User: What does the starting design look like, and how does it sit on its target, a DUF1877 family protein from Neisseriaceae?

Target sequence: MGMYAEYRAYDDERLAQLKKMNLDDLYDAFEEENEDDSVPVVDVDKMWDALHFILTGVSASEPIEDDLLSIAIVGDKELIKDSEIFTAYIPADVLPKVVAAMEAVDFPAKIAEKPFSLLHKNDIYPSIWEEDDDDELEEIAEELSEHFENLLEFYRECAANQYNVAISIC

Starting antibody Fv: VH: EVHLQQSGPELVKPGASVKMSCKTSGYSFRKLAMHWMKQSHGKSLEWIGGIRPRSRTTTYNQKFKVRATLTVGRSSSTAYMDLRSLTSEDSAVYYCVREGLLLGFALSVWGAGTTVTVSS VL: DIVLTQSPGSLTVSLGQRATISCRASESLTFLKSVLFHWYQQKPGQSPKLLIYRASPPPFGIPARFNGSGSGTDFALTINPVEADDVATYFCQQSLGVPATFGGGTKLEIK

Predicted starting complex, target first:
């Protein structure tokens, strides 16, 4: 159980269509896309809050306006107004700046600082950070690093192809 | 139409293991997580764990983590649960349950259940 | 673990009356705009069935007489009017935490 973050690539026309959808329409659209694998998708599982905290120092529940690393995790603009789930997007013309900001991050160094006690102290979702098994913490550290790199690679491709990125956390 | 077909009832002795199956149809098996639930007679439900078939990533309730193993056969669109070291407290109905897309992880489609009876 | 305290444990009503079932969570179930709280109906001899998701609107195909309400830590399921087909046990469930947890259940009976 838990909330997963997914990142989907769309051209301008498709993004405009998504903005007009209600949740039922969005559900049908994502189901069709998943069935035919027609849309590039990356997910970071339940690690979105930890990634946001490691990158920005605060929880994803408190997005930082105009902070490119905050935008990288939770998006730039609201996708569907008054939605009962979190939806956002990153405009295609913002992605090159997001990529540059992510490339400037020494993520191995941030993981080497062993951020888990700070994640626990700040009640970062999903509250799994108070683990006394060093092997479990190492697996979590590897997962976080892999998600960061996968998201960065995805954003490089989106920037290169002038895609917008839609974000859903639910 | 989405369908979850669970394997038949199991009668086993204490200390044994069982492996149950949940064969799916009517949706893209790889997309949505599958969960397993325990319901002892006349009692509430307990979440055992979930598996994401695409990545095979699993999450377990710590109460069951030592004794339960969740797997999938992606080519057969089938989820499995292996439950080990059974005791009389494991006598229950076990459900496979698919989560709903964008439903806040509500458990939208339930199998009919597999009854496990552990007798001495 | 997030504890869900459901009340009452059993409820007996007359046909056509209103039934209200309460569920209280040990911590808030609203996170990032999402309300990670759901209701299930289990009729005798059957699997549970999703009744209400995200605390409030009945999903397509659920009769409008079922209504969910609440936010944060306090939630309710209202059935109005109660019909004979509503004889079941009702469970609340949270999907925010790991592990997911359920309330103890409320058995609805007709006089």
């Amino acid at each position: 159980m838990g909330m997963y973050a997914e990142y989907r690539a769309y051209d301008d026309e498709r993004l405009a269509q998504l903005k007009k959808m209600n949740l039922d329409d969005l559900y049908d659209a994502f189901e069709e896309e998943n069935e035919d694998d027609s849309v590039p998708v990356v997910d970071v599982d339940k690690m979105w809050d930890a990634l946001h905290f490691i990158l920005t120092g605060v929880s994803a529940s408190e997005p930082i306006e105009d902070d490119l690393l905050s935008i990288a995790i939770v998006g730039d603009k609201e996708l569907i107004k008054d939605s009962e789930i979190f939806t956002a997007y990153i405009p295609a013309d913002v992605l090159p700046k997001v990529v540059a900001a992510m490339e400037a991050v020494d993520f191995p160094a941030k993981i080497a600082e062993k951020p888990f006690s700070l994640l626990h102290k700040n009640d970062i979702y999903p509250s799994i950070w108070e683990e006394d098994d060093d092997d479990e913490l190492e697996e979590i550290a590897e997962e976080l690093s892999e998600h960061f790199e996968n998201l960065l690679e995805f954003y490089r491709e989106c920037a290169a192809n002038q895609y917008n990125v839609a974000i859903s956390i639910c | 139409e989405v369908h979850l077909q669970q394997s038949g009832p199991e009668l086993v002795k204490p200390g044994a293991s069982v492996k149950m199956s949940c064969k799916t149809s009517g949706y893209s098996f790889r997309k949505l997580a599958m969960h397993w639930m325990k319901q002892s007679h006349g009692k509430s439900l307990e979440w055992i764990g979930g598996i994401r078939p695409r990545s095979r990533t699993t999450t377990y309730n710590q109460k069951f983590k030592v004794r339960a193993t969740l797997t999938v056969g992606r080519s057969s669109s089938t989820a499995y649960m292996d439950l080990r070291s059974l005791t009389s407290e494991d006598s229950a109905v076990y459900y496979c349950v698919r989560e709903g897309l964008l439903l806040g992880f509500a458990l939208s489609v339930w199998g009919a259940g597999t009854t496990v009876t552990v007798s001495s | 673990d997030i504890v869900l305290t459901q009340s009452p444990g059993s409820l007996t009503v007359s046909l056509g009356q209103r039934a209200t079932i309460s569920c209280r969570a040990s911590e808030s179930l609203t996170f990032l705009k999402s309300v990670l709280f759901h209701w299930y109906q289990q009729k005798p001899g059957q699997s549970p069935k999703l009744l209400i998701y995200r605390a409030s609107p009945p999903p397509f195909g659920i009769p409008a007489r079922f209504n969910g309400s609440g936010s944060g830590t306090d939630f309710a399921l209202t059935i109005n009017p109660v019909e004979a087909d509503d004889v079941a046990t009702y469970f609340c469930q949270q999907s925010l935490g790991v592990p997911a947890t359920f309330g103890g259940g409320t058995k609805l009976e007709i006089k």

Model: Every structure and effect on binding here is computed, not measured. Numbering runs sequentially along each chain.

The target's N-terminal Met1 lies between the antibody chains, against heavy-chain His35, Trp47 and Leu107 and light-chain Ala100. Heavy-chain Arg52 forms salt bridges with target Asp43 and Asp45, while Leu101 and Leu102 of CDR-H3 cover target Tyr27 and Phe30. Light-chain CDR-L1 meets a hydrophobic patch that includes target Met3, Trp48 and Phe86. Each candidate is compared with the template, the best design so far.

User: If we make heavy-chain Leu103Phe, do we lose affinity?

Model: Yes, predicted affinity falls. This CDR-H3 leucine has no stable contact with the target, and the candidate cannot be placed reliably, so contacts do not explain the drop.

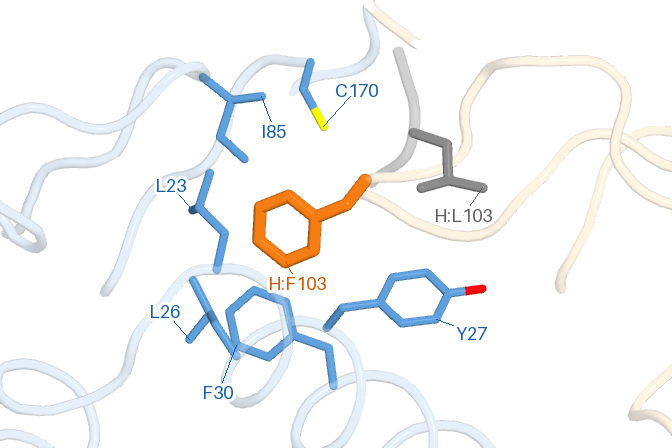
Heavy-chain Leu103Phe near target Tyr27, Phe30 and Ile85, with the old side chain gray, the new one orange and target residues blue. The close-ups each come from a single predicted structure, whose polar contacts are dashed; a bond that most other predictions lack is treated as absent in the text.

User: Comment on whether heavy-chain His35Lys favours or disfavours binding.

Model: It strongly disfavours predicted binding. His35 in CDR-H1 rests against target Met1. The candidate's placement is uncertain, but a charged lysine probably suits that greasy side chain poorly.

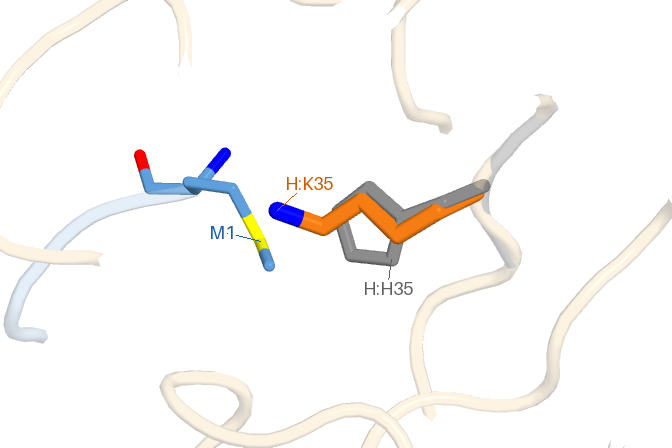
Heavy-chain His35Lys beside target Met1, with the candidate overlaid on the template's pose.

User: Quick question: does heavy-chain Thr59Lys make it bind better?

Model: No, it is predicted to bind much worse, and no dependable pose emerges. Thr59 in CDR-H2 hydrogen-bonds to target Lys46. Lysine would plausibly replace that bond with repulsion between positive charges.

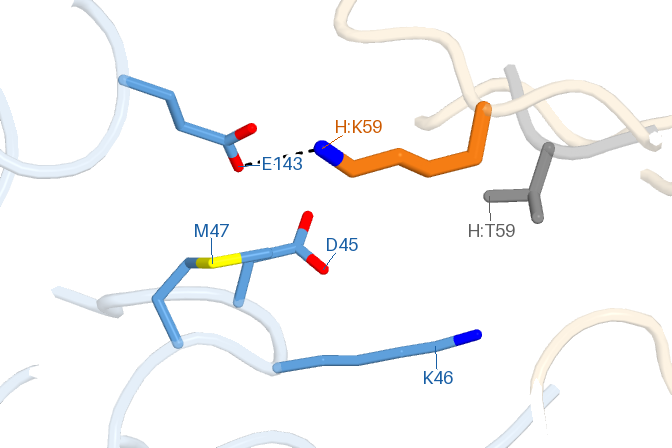
Heavy-chain Thr59Lys near target Asp45 and Lys46.

User: Relative to the template, would heavy-chain Lys31Gly/Arg52Ile raise or lower binding?

Model: Lower it sharply, by prediction. Lys31 in CDR-H1 touches target Asn34, and Arg52 in CDR-H2 lies against target Tyr4 while pairing with Asp43 and Asp45. Neither replacement carries a charge. The pose becomes unreliable, and this candidate cannot separate the two effects.

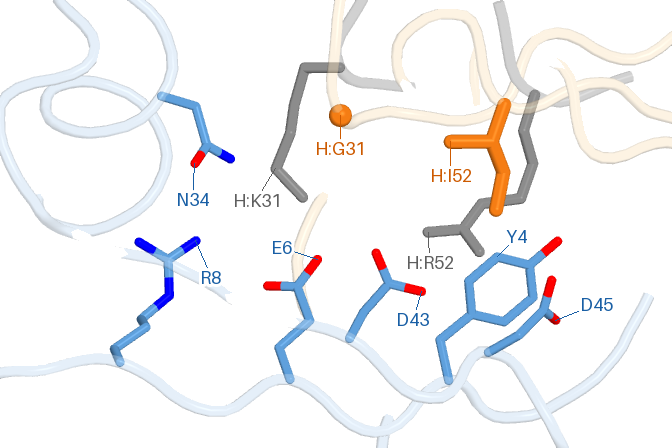
Heavy-chain Lys31Gly/Arg52Ile with target Tyr4, Asn34, Asp43 and Asp45.

User: Does light-chain Leu36Phe cost us affinity?

Model: Yes, predicted affinity falls steeply. Leu36 in CDR-L1 sits against target Met3. Phenylalanine is also hydrophobic, so size or shape may be the problem, though there is no trustworthy pose to check.

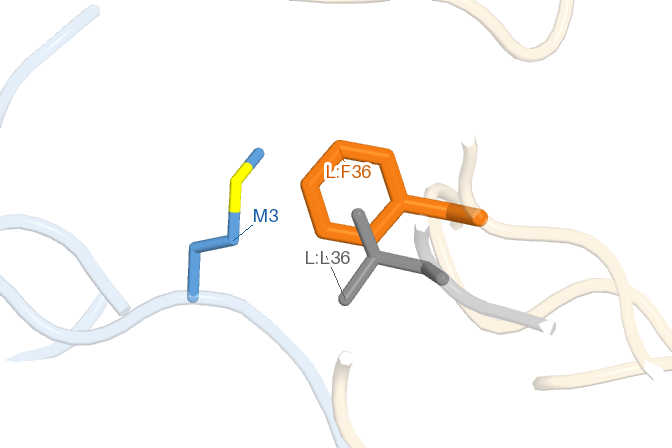
Light-chain Leu36Phe beside target Met3.

User: Comment on how heavy-chain Thr57Arg affects binding.

Model: It strongly favours predicted binding. Thr57 in CDR-H2 only grazes target Asp45, whereas arginine reaches a target helix and forms salt bridges with Glu143 and Glu146. Its length and positive charge seem well matched to that acidic surface. This candidate becomes the template.

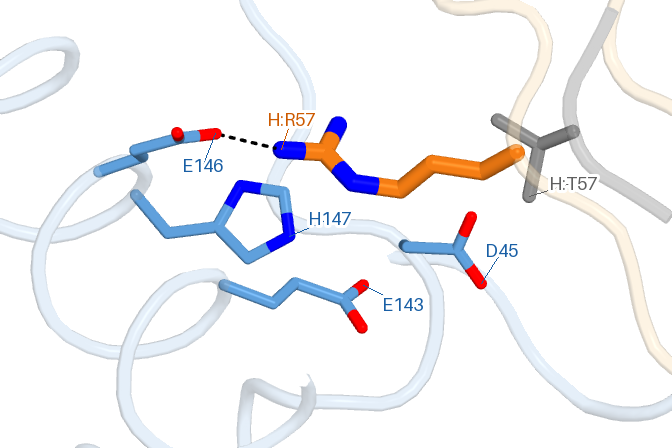
Heavy-chain Thr57Arg with target Asp45, Glu143 and Glu146.

User: Does light-chain Ser34Val improve binding?

Model: No, modelled binding is much worse. Ser34 in CDR-L1 brushes target Met3, Glu84, Ile85, Phe86, Ile169 and Cys170. The candidate has no settled pose, but such close surroundings may leave little room for a branched side chain.

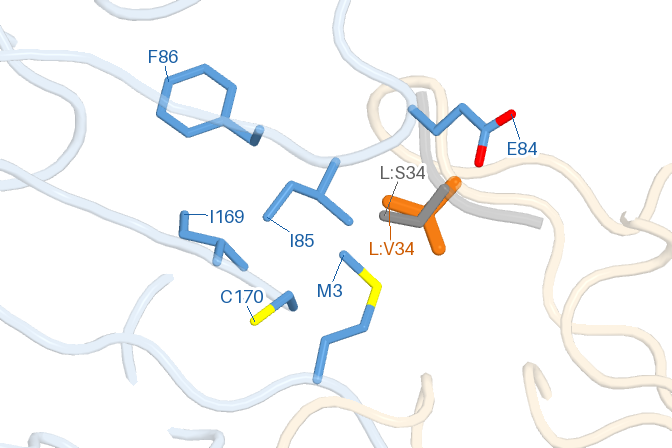
Light-chain Ser34Val among target Met3, Ile85, Phe86 and Ile169.

User: Would heavy-chain Leu103Phe raise or lower binding on the current template?

Model: Lower it, according to the prediction. Leu103 now touches target Tyr27, and phenylalanine adds target Glu6, Phe30 and Cys170. Heavy-chain Lys31 and Glu99 gain hydrogen bonds, but heavy-chain Leu101 loses target Tyr27 and Phe30, and heavy-chain Phe105 loses target Gly2. The ring may gain its contacts at its neighbours' expense.

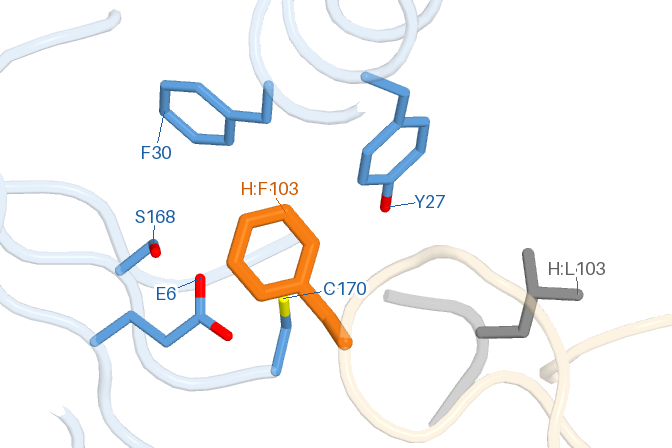
Heavy-chain Leu103Phe with target Glu6, Tyr27, Phe30 and Cys170, the template overlaid on the candidate's pose.

User: If we make light-chain Gln93Arg, do we lose affinity?

Model: Yes, the predicted loss is large. Gln93 in CDR-L3 makes glancing contact with target Met1. The candidate's position is unresolved, but a long, charged side chain may be hard to accommodate where the antibody chains meet.

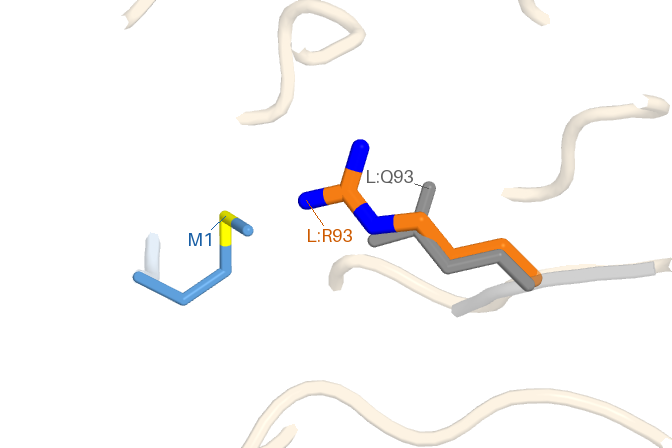
Light-chain Gln93Arg beside target Met1, with the candidate overlaid on the template's pose.

User: Does heavy-chain Arg52Leu favour or disfavour binding?

Model: It strongly disfavours computed binding and leaves the pose in doubt. Leucine might still touch target Tyr4, but it cannot form arginine's salt bridges with target Asp43 and Asp45. Their loss could also account for the earlier candidate with isoleucine here.

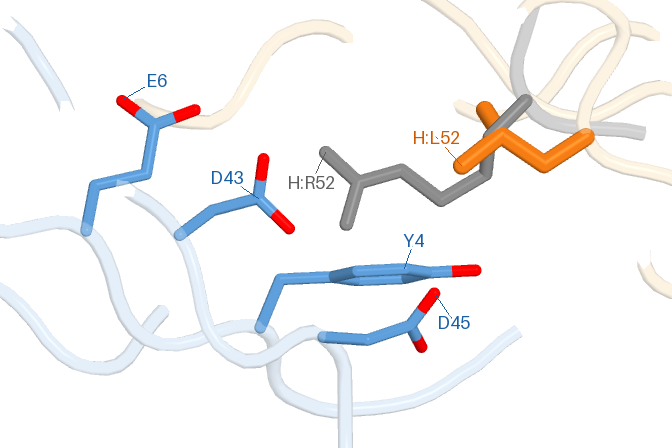
Heavy-chain Arg52Leu with target Tyr4, Asp43 and Asp45.

User: Quick question: does heavy-chain Phe105Arg make it bind better?

Model: Yes, predicted binding goes up. Phe105 in CDR-H3 lies against target Gly2, Met3, Tyr4 and Cys170. Arginine keeps the Tyr4 contact and adds a salt bridge with target Glu6, which apparently outweighs the lost packing. This is the new template.

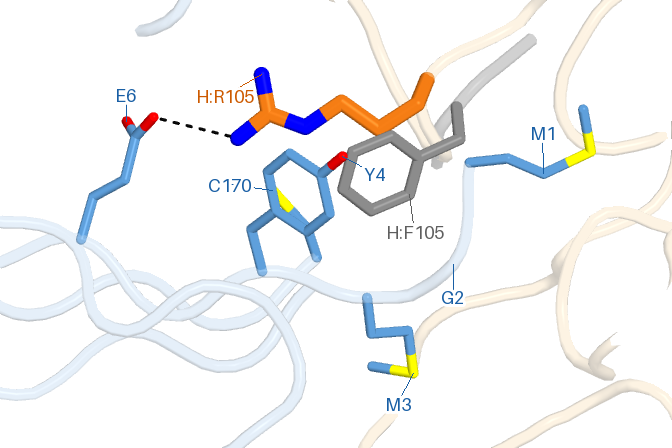
Heavy-chain Phe105Arg with target Gly2, Met3, Tyr4, Glu6 and Cys170.

User: Would heavy-chain Arg57Pro be expected to raise or lower binding?

Model: Lower it, most likely. Proline only skims target Glu143 and gives up the salt bridges with Glu143 and Glu146. Heavy-chain Leu102 gains contact with target Cys170, but that seems too little to compensate.

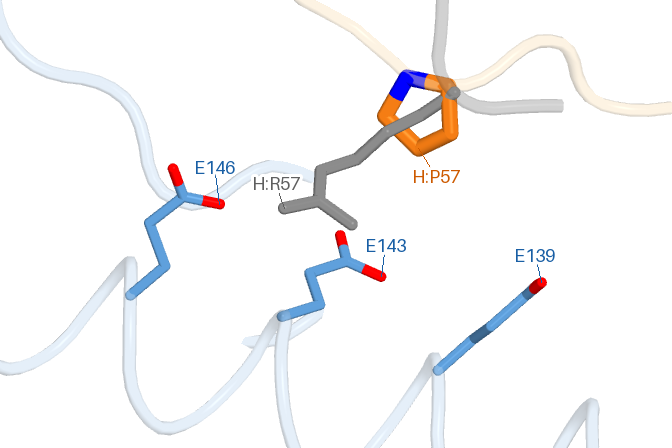
Heavy-chain Arg57Pro near target Glu143 and Glu146.

User: Do we lose affinity with heavy-chain Glu99Val?

Model: Yes, computed affinity falls. Glu99 in CDR-H3 hydrogen-bonds to the backbone of target Met1, which valine's side chain cannot do. Valine hardly reaches Met1, and light-chain Ser95 loses contact with it too, suggesting a looser hold on the target's N-terminus.

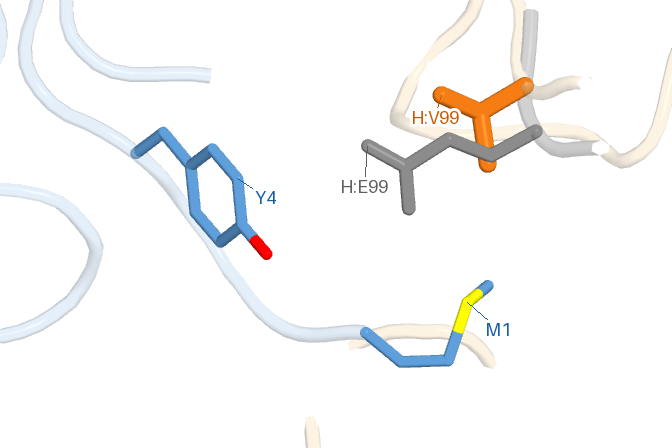
Heavy-chain Glu99Val with target Met1 and Tyr4.

User: Comment on whether heavy-chain Arg105Asp favours or disfavours binding.

Model: It disfavours predicted binding. Aspartate touches target Gly2 but loses Tyr4 and the salt bridge with Glu6, which it may now repel. Heavy-chain Glu99 and Gly104 gain contacts, while light-chain Ser95 and Leu96 lose backbone hydrogen bonds to target Gly2 and Tyr125, respectively.

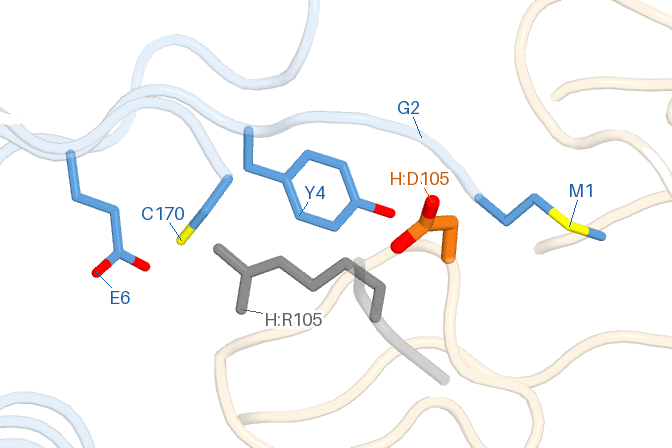
Heavy-chain Arg105Asp with target Gly2, Tyr4 and Glu6.

User: Does heavy-chain Leu103Phe/light-chain Phe31Leu improve binding?

Model: Yes, modelled binding goes up, and this becomes the template. Heavy-chain Phe103 keeps the leucine's contact with target Tyr27 and adds Leu23 and Ile85, hydrophobic partners that suit a ring. Light-chain Leu31 in CDR-L1 retains target Met3, Trp48 and Tyr125. Heavy-chain Leu101 and Gly104 gain backbone hydrogen bonds, while light-chain Lys33 loses its salt bridge with target Glu78.

Neither edit can take the credit alone. Leu103Phe by itself fares worse on earlier templates, so the difference could come from its partner edit, from heavy-chain Arg105 now being present, or both.

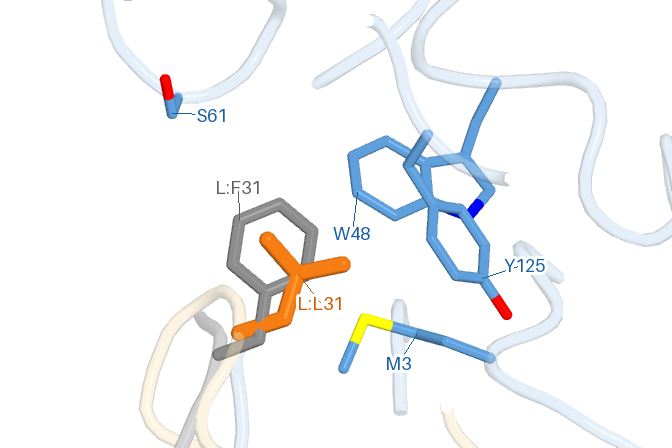
Light-chain Phe31Leu with target Met3, Trp48 and Tyr125.

User: Relative to the template, would heavy-chain Leu102Ile/light-chain Leu32Met raise or lower binding?

Model: Lower it, by prediction. Heavy-chain Ile102 keeps target Tyr27 but trades Phe30 and Cys170 for Glu31. Light-chain Met32 in CDR-L1 keeps target Trp48 and Phe86, loses Ile169, and gains Met3, Ala60 and Ser61. Light-chain Lys33 regains its salt bridge, but heavy-chain Leu101 and Gly104 lose their backbone hydrogen bonds. CDR-H3 may be less well seated, though either edit could be responsible.

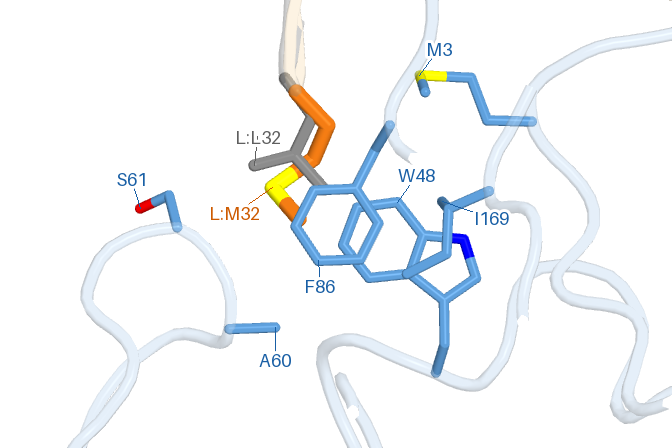
Light-chain Leu32Met with target Met3, Trp48, Phe86 and Ile169.

User: Which design is best overall?

Model: The one carrying heavy-chain Thr57Arg/Leu103Phe/Phe105Arg and light-chain Phe31Leu. It is predicted to bind far better than the start, and its interface is modelled with confidence.

Final sequence: VH: EVHLQQSGPELVKPGASVKMSCKTSGYSFRKLAMHWMKQSHGKSLEWIGGIRPRSRRTTYNQKFKVRATLTVGRSSSTAYMDLRSLTSEDSAVYYCVREGLLFGRALSVWGAGTTVTVSS VL: DIVLTQSPGSLTVSLGQRATISCRASESLTLLKSVLFHWYQQKPGQSPKLLIYRASPPPFGIPARFNGSGSGTDFALTINPVEADDVATYFCQQSLGVPATFGGGTKLEIK

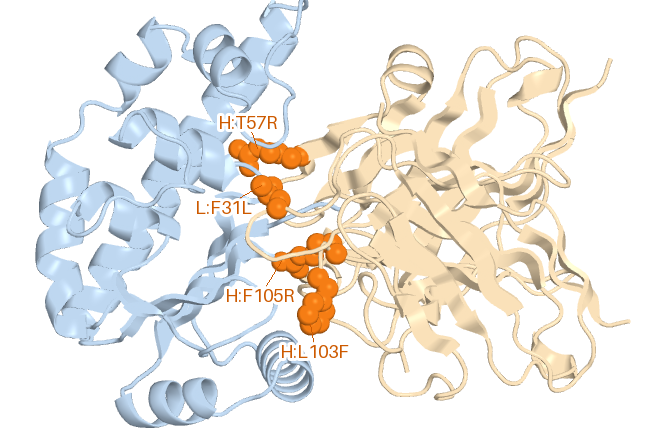
The whole final complex, with the target pale blue, the binder pale orange and side chains that differ from the start as orange spheres.

User: What does this target want from a binder?

Model: The predictions favour positive charge facing its acidic residues: heavy-chain Arg52 at target Asp43 and Asp45, heavy-chain Arg57 at target Glu143 and Glu146, and heavy-chain Arg105 at target Glu6. They also favour a snug enclosure for target Met1, with heavy-chain His35 and Glu99 hydrogen-bonding to its backbone.

Hydrophobic side chains carry much of the rest. Heavy-chain Leu101 and Leu102 cover target Tyr27 and Phe30, and light-chain Leu31, Leu32 and Leu36 cover the patch around target Met3 and Trp48. Heavy-chain Phe103 is favoured only in combination with other edits.

The predictions argue against removing those arginines or heavy-chain Glu99, and against adding positive charge beside target Met1 or Lys46. They also discourage extra bulk at light-chain Ser34 and Leu36, though the structural reason there remains uncertain.